# Covering a sheet and pairing with its edge: a minibinder for a germin-like protein

How can one small protein satisfy both the greasy face of a β-sheet and its polar edge? The face calls for nonpolar side chains that shut out water, while the edge calls for backbone hydrogen bonds. That was the problem posed by this site on a germin-like protein from Malpighiales.

The target sequence: MDRLNTNGITLARIDYAANAGLNPPHTHPRAAEILMVLEGTVYAGFVTSNPDHRLFSKILRPGDVFVFPFGMIHFQLNLGKTPALAFAALTSQNPGVMTLANGIFGADPSINLEVVAKAFHLDKNLVSKLQGQEWANPS

The starting binder, 73 residues long: MSRREKVKAVLRVLLQLLFREAGYDAIVGEAEFEIDEDLYLRSLYLTLYDEDGREVAEKRENGDIPLKRVRVR

Modelled complex:
Amino acid sequence: MDRLNTNGITLARIDYAANAGLNPPHTHPRAAEILMVLEGTVYAGFVTSNPDHRLFSKILRPGDVFVFPFGMIHFQLNLGKTPALAFAALTSQNPGVMTLANGIFGADPSINLEVVAKAFHLDKNLVSKLQGQEWANPS
Amino acid sequence: MSRREKVKAVLRVLLQLLFREAGYDAIVGEAEFEIDEDLYLRSLYLTLYDEDGREVAEKRENGDIPLKRVRVR
Repeated sequence: MDRLNTNGITLARIDYAANAGLNPPHTHPRAAEILMVLEGTVYAGFVTSNPDHRLFSKILRPGDVFVFPFGMIHFQLNLGKTPALAFAALTSQNPGVMTLANGIFGADPSINLEVVAKAFHLDKNLVSKLQGQEWANPS
Repeated sequence: MSRREKVKAVLRVLLQLLFREAGYDAIVGEAEFEIDEDLYLRSLYLTLYDEDGREVAEKRENGDIPLKRVRVR
């Protein structure tokens, strides 16, 4: 047995498309994440859990590091006109990914319309439209 | 510094931050990266040391440390 007590690690290369490439709000159910930008300018942030829902965000430039705490909702947006490139280390060999909009509006079968409309304080017609869209998984 | 060398430097920093700061309590010793011309990480080898300087682990890709590519549109 290793003397190192770890949950394993994943390394990721992340390519953000030019002109507002967006990694939409998502969570890693089983990991925290450390992100470091190599090229480009990336707006990144996370939102804290109940009760405060505080946004912590930063515009990251090459060499900048940002931490996404375990399980928190987070996102990144490329602010540049050229592709951005970053690398991440995650605190699990199996971090998982849950993209919030895809789960809520793209669940199959659909979440009952009343549940979503009430939760989001939205009109049922708008929710029906959102649930009718195609929700492709990020690659 | 070449783009490939920059990637290696970034990966070493990320690993050290993760192992020291994310509660893994280890020091990265040797770290060797094979980075291709498109900047993909093709192989990885590291040794990890404890606070006493003893080697406590060796890590490789594909079972030790999965390597992933994420394309954000």

The binder laid a helix across the face and ran its last strand along the edge. Each round made changes to the parent sequence, meaning the best binder up to that point. All structures and outcomes here were computed, and none was tested experimentally.

## The helix and the hydrophobic face

We began with L to A at position 17 and A to P at position 26, which were predicted to diminish binding sharply. Binder L17 had rested on target I34 and V65, and binder A26 on target L4. The variant could not be placed reliably, so lost nonpolar surface and a strained loop remained only possible causes.

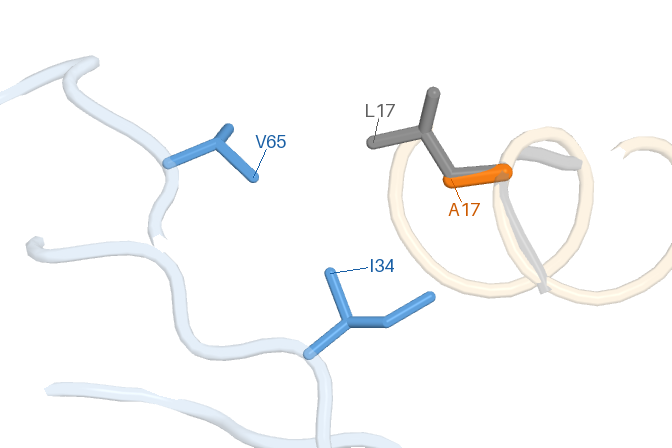
L to A at position 17 near target I34 and V65, with the old side chain gray, the new one orange and the target's residues blue. These views use one predicted model apiece and draw its polar contacts as dashes; the description keeps to bonds found in a majority of the models.

Round 2 paired L to Y at position 14 with A to R at position 57, and the predicted effect was strongly negative. Binder L14 had nestled among target I34, M36, F87 and A88. No trustworthy complex emerged, but a large ring with a hydroxyl may have suited that oily patch poorly.

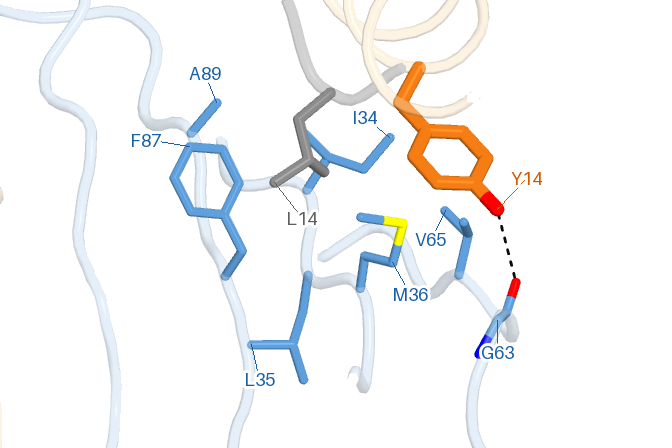
L to Y at position 14, with target I34, M36, V65 and F87.

With L to M at position 39, A to R at position 57 and L to Q at position 67, the design was far less likely to bind, by the model. Binder L39 had hydrogen-bonded through its backbone to target R13, and binder L67 had covered target L11. Polar glutamine perhaps made a poor cover, though there was no dependable structure to check.

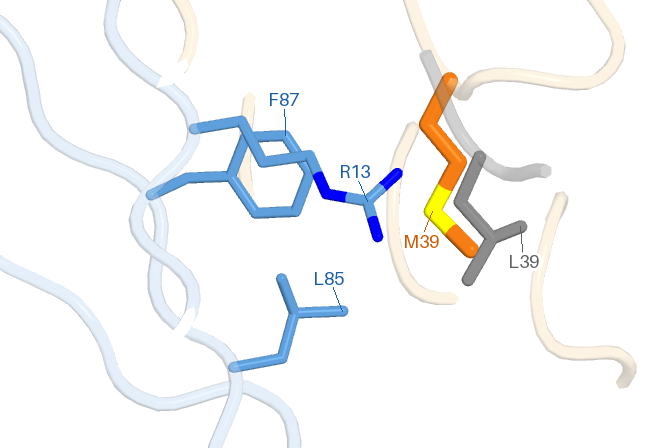
L to M at position 39, beside target R13, L85 and F87.

Round 4 brought V to Y at position 7, L to W at position 14 and V to W at position 72, together predicted to be highly deleterious. Binder V7 and L14 had shared target F87, while binder V72 lay against target Y16, L22 and N23. The model settled on no convincing arrangement, possibly because the rings crowded these surfaces.

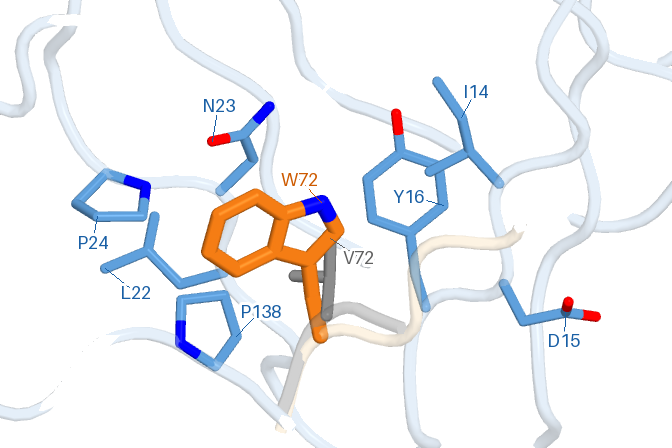
V to W at position 72, among target Y16, L22, N23 and P138.

## The loops and the helix beside them

Next came Y to F at position 40 and D to L at position 64, with a negative predicted effect. Binder Y40 had grazed target R13, and the backbone of binder D64 had hydrogen-bonded to target Q93. Neither replacement held a lasting contact. Leucine has the same backbone groups as aspartate, so the loop may have shifted.

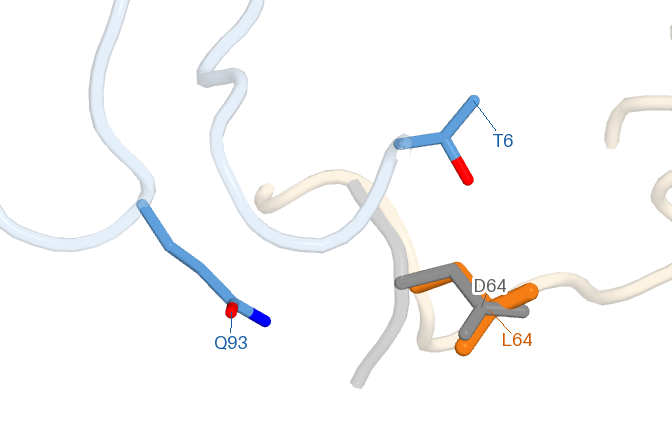
D to L at position 64, near target T6 and Q93.

In round 6, F to E at position 19 and V to D at position 56 were predicted to diminish binding. Binder F19 had leaned on target L4 and I9, and binder V56 on target R3. Both acids disengaged from the target, plausibly because a carboxylate is costly to take out of water.

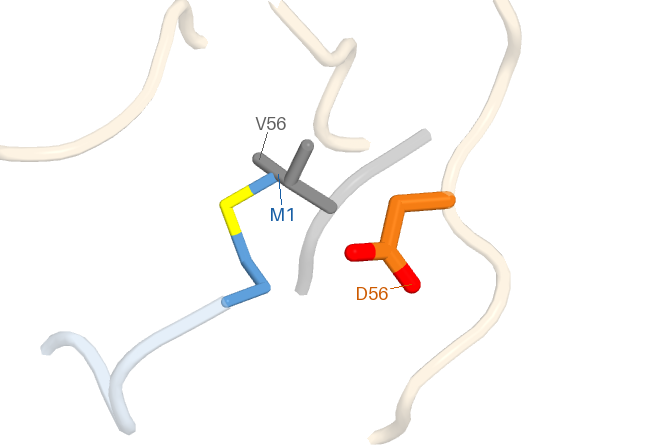
V to D at position 56 near target M1, with the old binder laid onto the new pose.

Round 7 combined L to F at position 14, D to S at position 38 and G to A at position 63, and binding was predicted to diminish greatly. Binder D38 had offered its backbone to target R13, and binder G63 had brushed target Q93; the new contacts were uncertain. If position 14 was responsible, hydrophobicity alone was not enough there.

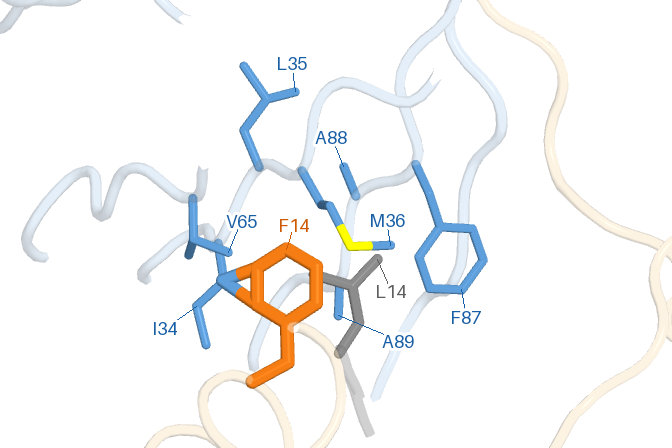
L to F at position 14, facing target I34, M36, F87 and A88.

For L to A at position 14, Y to F at position 24 and V to K at position 72, the predicted effect was severely negative. No reliable complex was found. Alanine may have left a cavity, and lysine brought charge near target Y16 and L22. Phenylalanine lacked the hydroxyl with which binder Y24 had reached the backbone of target G8 and T91.

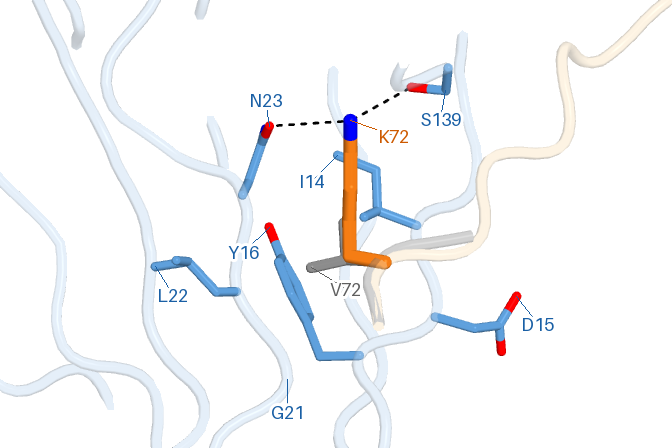
V to K at position 72, with target D15, Y16, L22 and N23.

Round 9, L to E at position 14 with P to T at position 66, was predicted to be very deleterious. Binder P66 had sat against target T10 and Q93, where the strand pairing began. The variant's placement was unresolved, but burying a charge beside target M36 and F87 seemed a likely penalty.

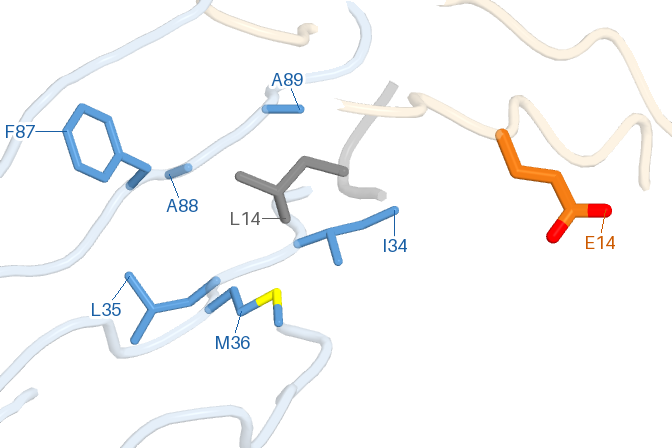
L to E at position 14 near target I34, M36 and F87, with the variant laid onto the earlier design's pose.

## The paired strand and its surroundings

Round 10 made V to T at position 13 and R to K at position 71, which were predicted to boost binding. Binder T13, branched like valine, stayed on target M36. Binder K71 only skimmed target D15, P138 and S139, giving up a backbone hydrogen bond to S139. These contacts did not explain the gain. Both changes entered the parent sequence.

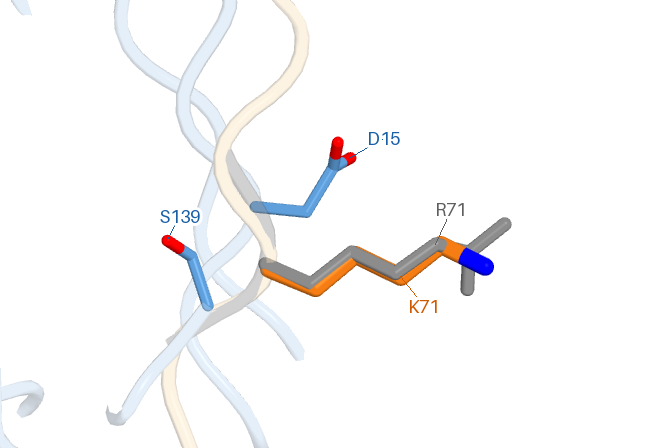
R to K at position 71, beside target D15 and S139.

After K to R at position 6, F to Y at position 19 and V to L at position 72, the design was more likely to bind, by the model. Binder position 6 traded packing on target L38 for a salt bridge with target E39, and binder Y19 settled on target I9. Binder L72 kept its backbone pairing and also reached target P138. Any of these could have helped, and all three were carried forward.

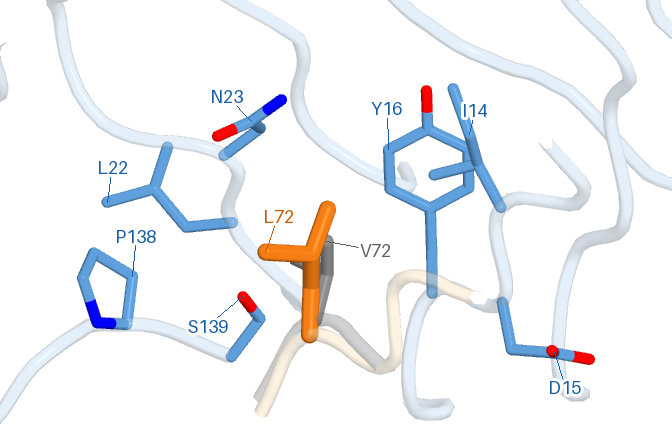
V to L at position 72, among target Y16, L22, N23 and P138.

Round 12 tried L to A at position 46 and V to L at position 70, and the predicted effect was negative. Binder L70 kept valine's backbone bonds and its contact with target I14, adding target S139. Position 46 had no lasting target contact either way, so alanine may instead have loosened the binder's own fold.

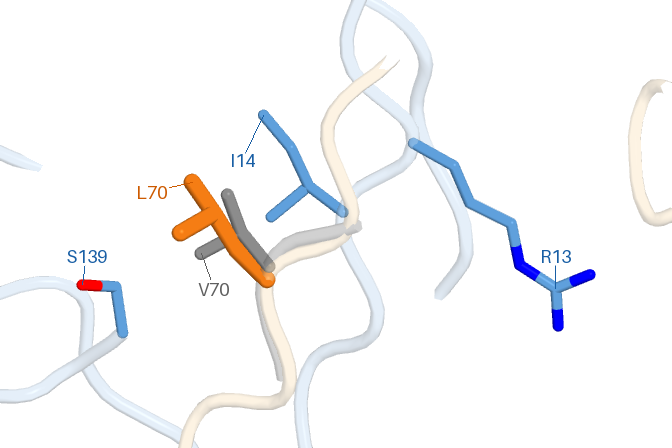
V to L at position 70, with target R13, I14 and S139.

Then L to P at position 14 and R to K at position 69 were predicted to diminish binding steeply. Binder R69 had formed a salt bridge with target D15, and lysine preserved the charge. With no credible complex to inspect, suspicion fell on proline, which cannot donate the backbone hydrogen bond a helix needs.

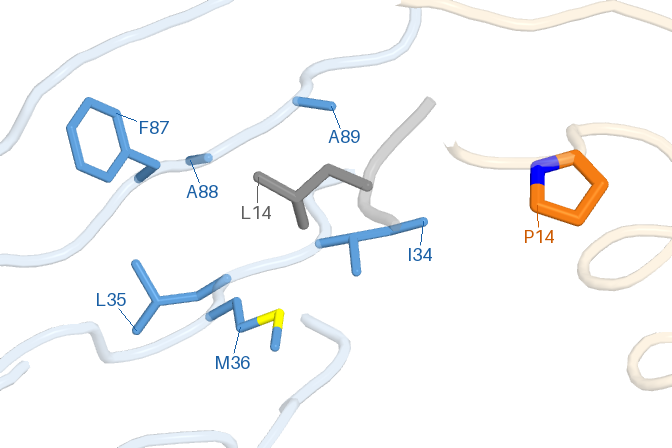
L to P at position 14 near target I34, M36 and F87, with the variant superposed on the earlier design's pose.

## The helix ends and the flanking loops

In round 14, L to A at position 18 and L to I at position 41 were predicted to be beneficial. Binder A18 only grazed target I9, A89 and T91, where leucine had packed. Meanwhile binder I41 reached target F87, and binder E21 gained contact with target A32 and I34. The smaller side chain perhaps let the helix settle differently. Both changes joined the parent sequence.

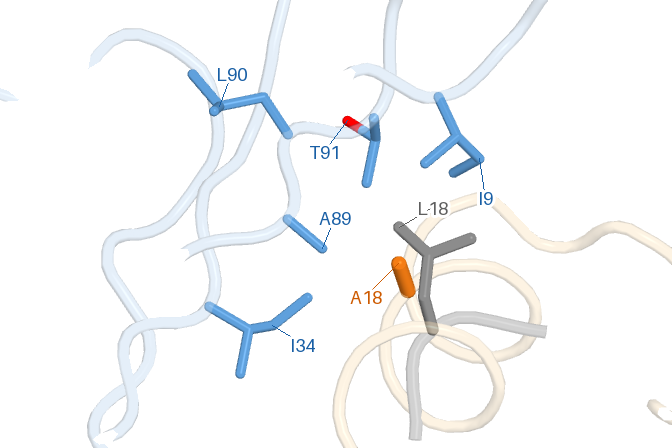
L to A at position 18, facing target I9, I34, A89 and T91.

Round 15 introduced R to S at position 6, L to F at position 39 and P to F at position 66, with a strongly negative predicted effect. Binder S6 lost arginine's hold on target L38, and binder F39 lost the backbone bond to target R13. Binder F66 added a backbone bond to target I9, which apparently did not compensate.

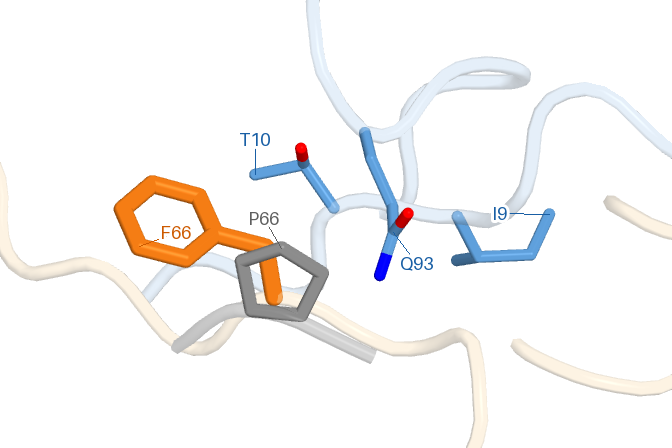
P to F at position 66, near target I9, T10 and Q93.

With A to K at position 22 and A to K at position 57, the design became much less likely to bind, by the model. Binder K22 kept contact with target T91 and added hydrogen bonds to the backbone of target G8 and T91, while binder K57 found no stable partner. Binder R6 and V7 each lost an interaction with target L38, suggesting that accommodating lysine had displaced the helix.

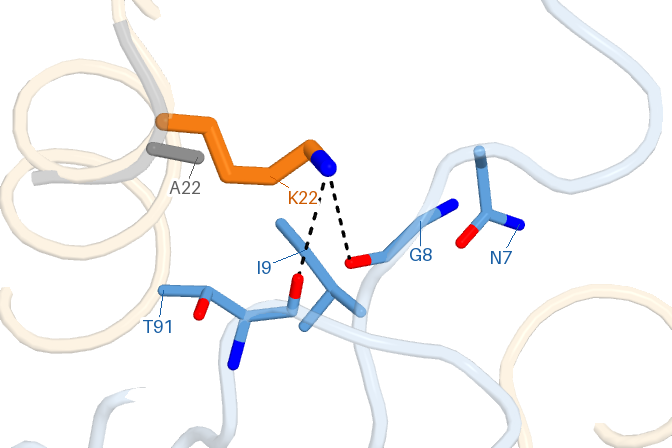
A to K at position 22, beside target N7, G8, I9 and T91.

## The whole interface

The best design came from round 14 and was far more likely to bind than the start, by the model. It carried R6, T13, A18, Y19, I41, K71 and L72.

Its sequence: MSRRERVKAVLRTLLQLAYREAGYDAIVGEAEFEIDEDLYIRSLYLTLYDEDGREVAEKRENGDIPLKRVKLR

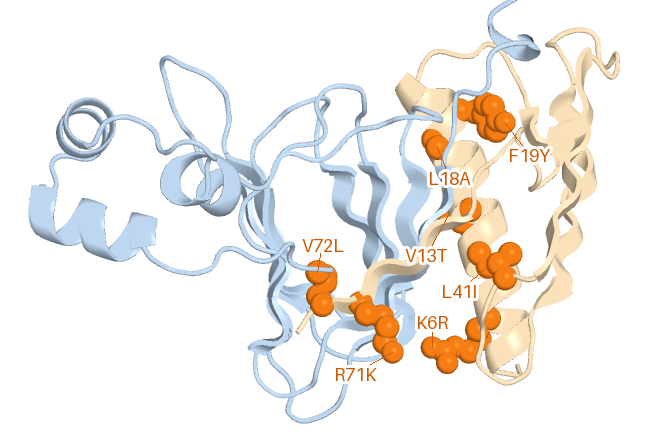
The final complex, with the target pale blue, the binder pale orange and the side chains that differ from the start as orange spheres.

So what did this target want? Changes always came in groups, so preferences at single positions remained inferences. The predictions favored a helix presenting medium-sized aliphatic side chains, binder V7, V10, L11, L14 and L17, to the patch formed by target I34, M36 and F87. They also favored backbone pairing from binder positions 66 to 72 along target L11 to A17, with valine at binder position 70 and leucine at 67 and 72. Around this core, the favored binder had a long, basic side chain at 6, small ones at 18 and 22, a ring at 19 and isoleucine at 41.

The predictions argued most consistently against replacing binder L14: every variant with an aromatic, alanine, glutamate or proline there fared far worse. They also disfavored designs with acids at binder positions 19 and 56 or a positive charge at 57, and designs that gained a hydrogen bond while giving up contacts elsewhere.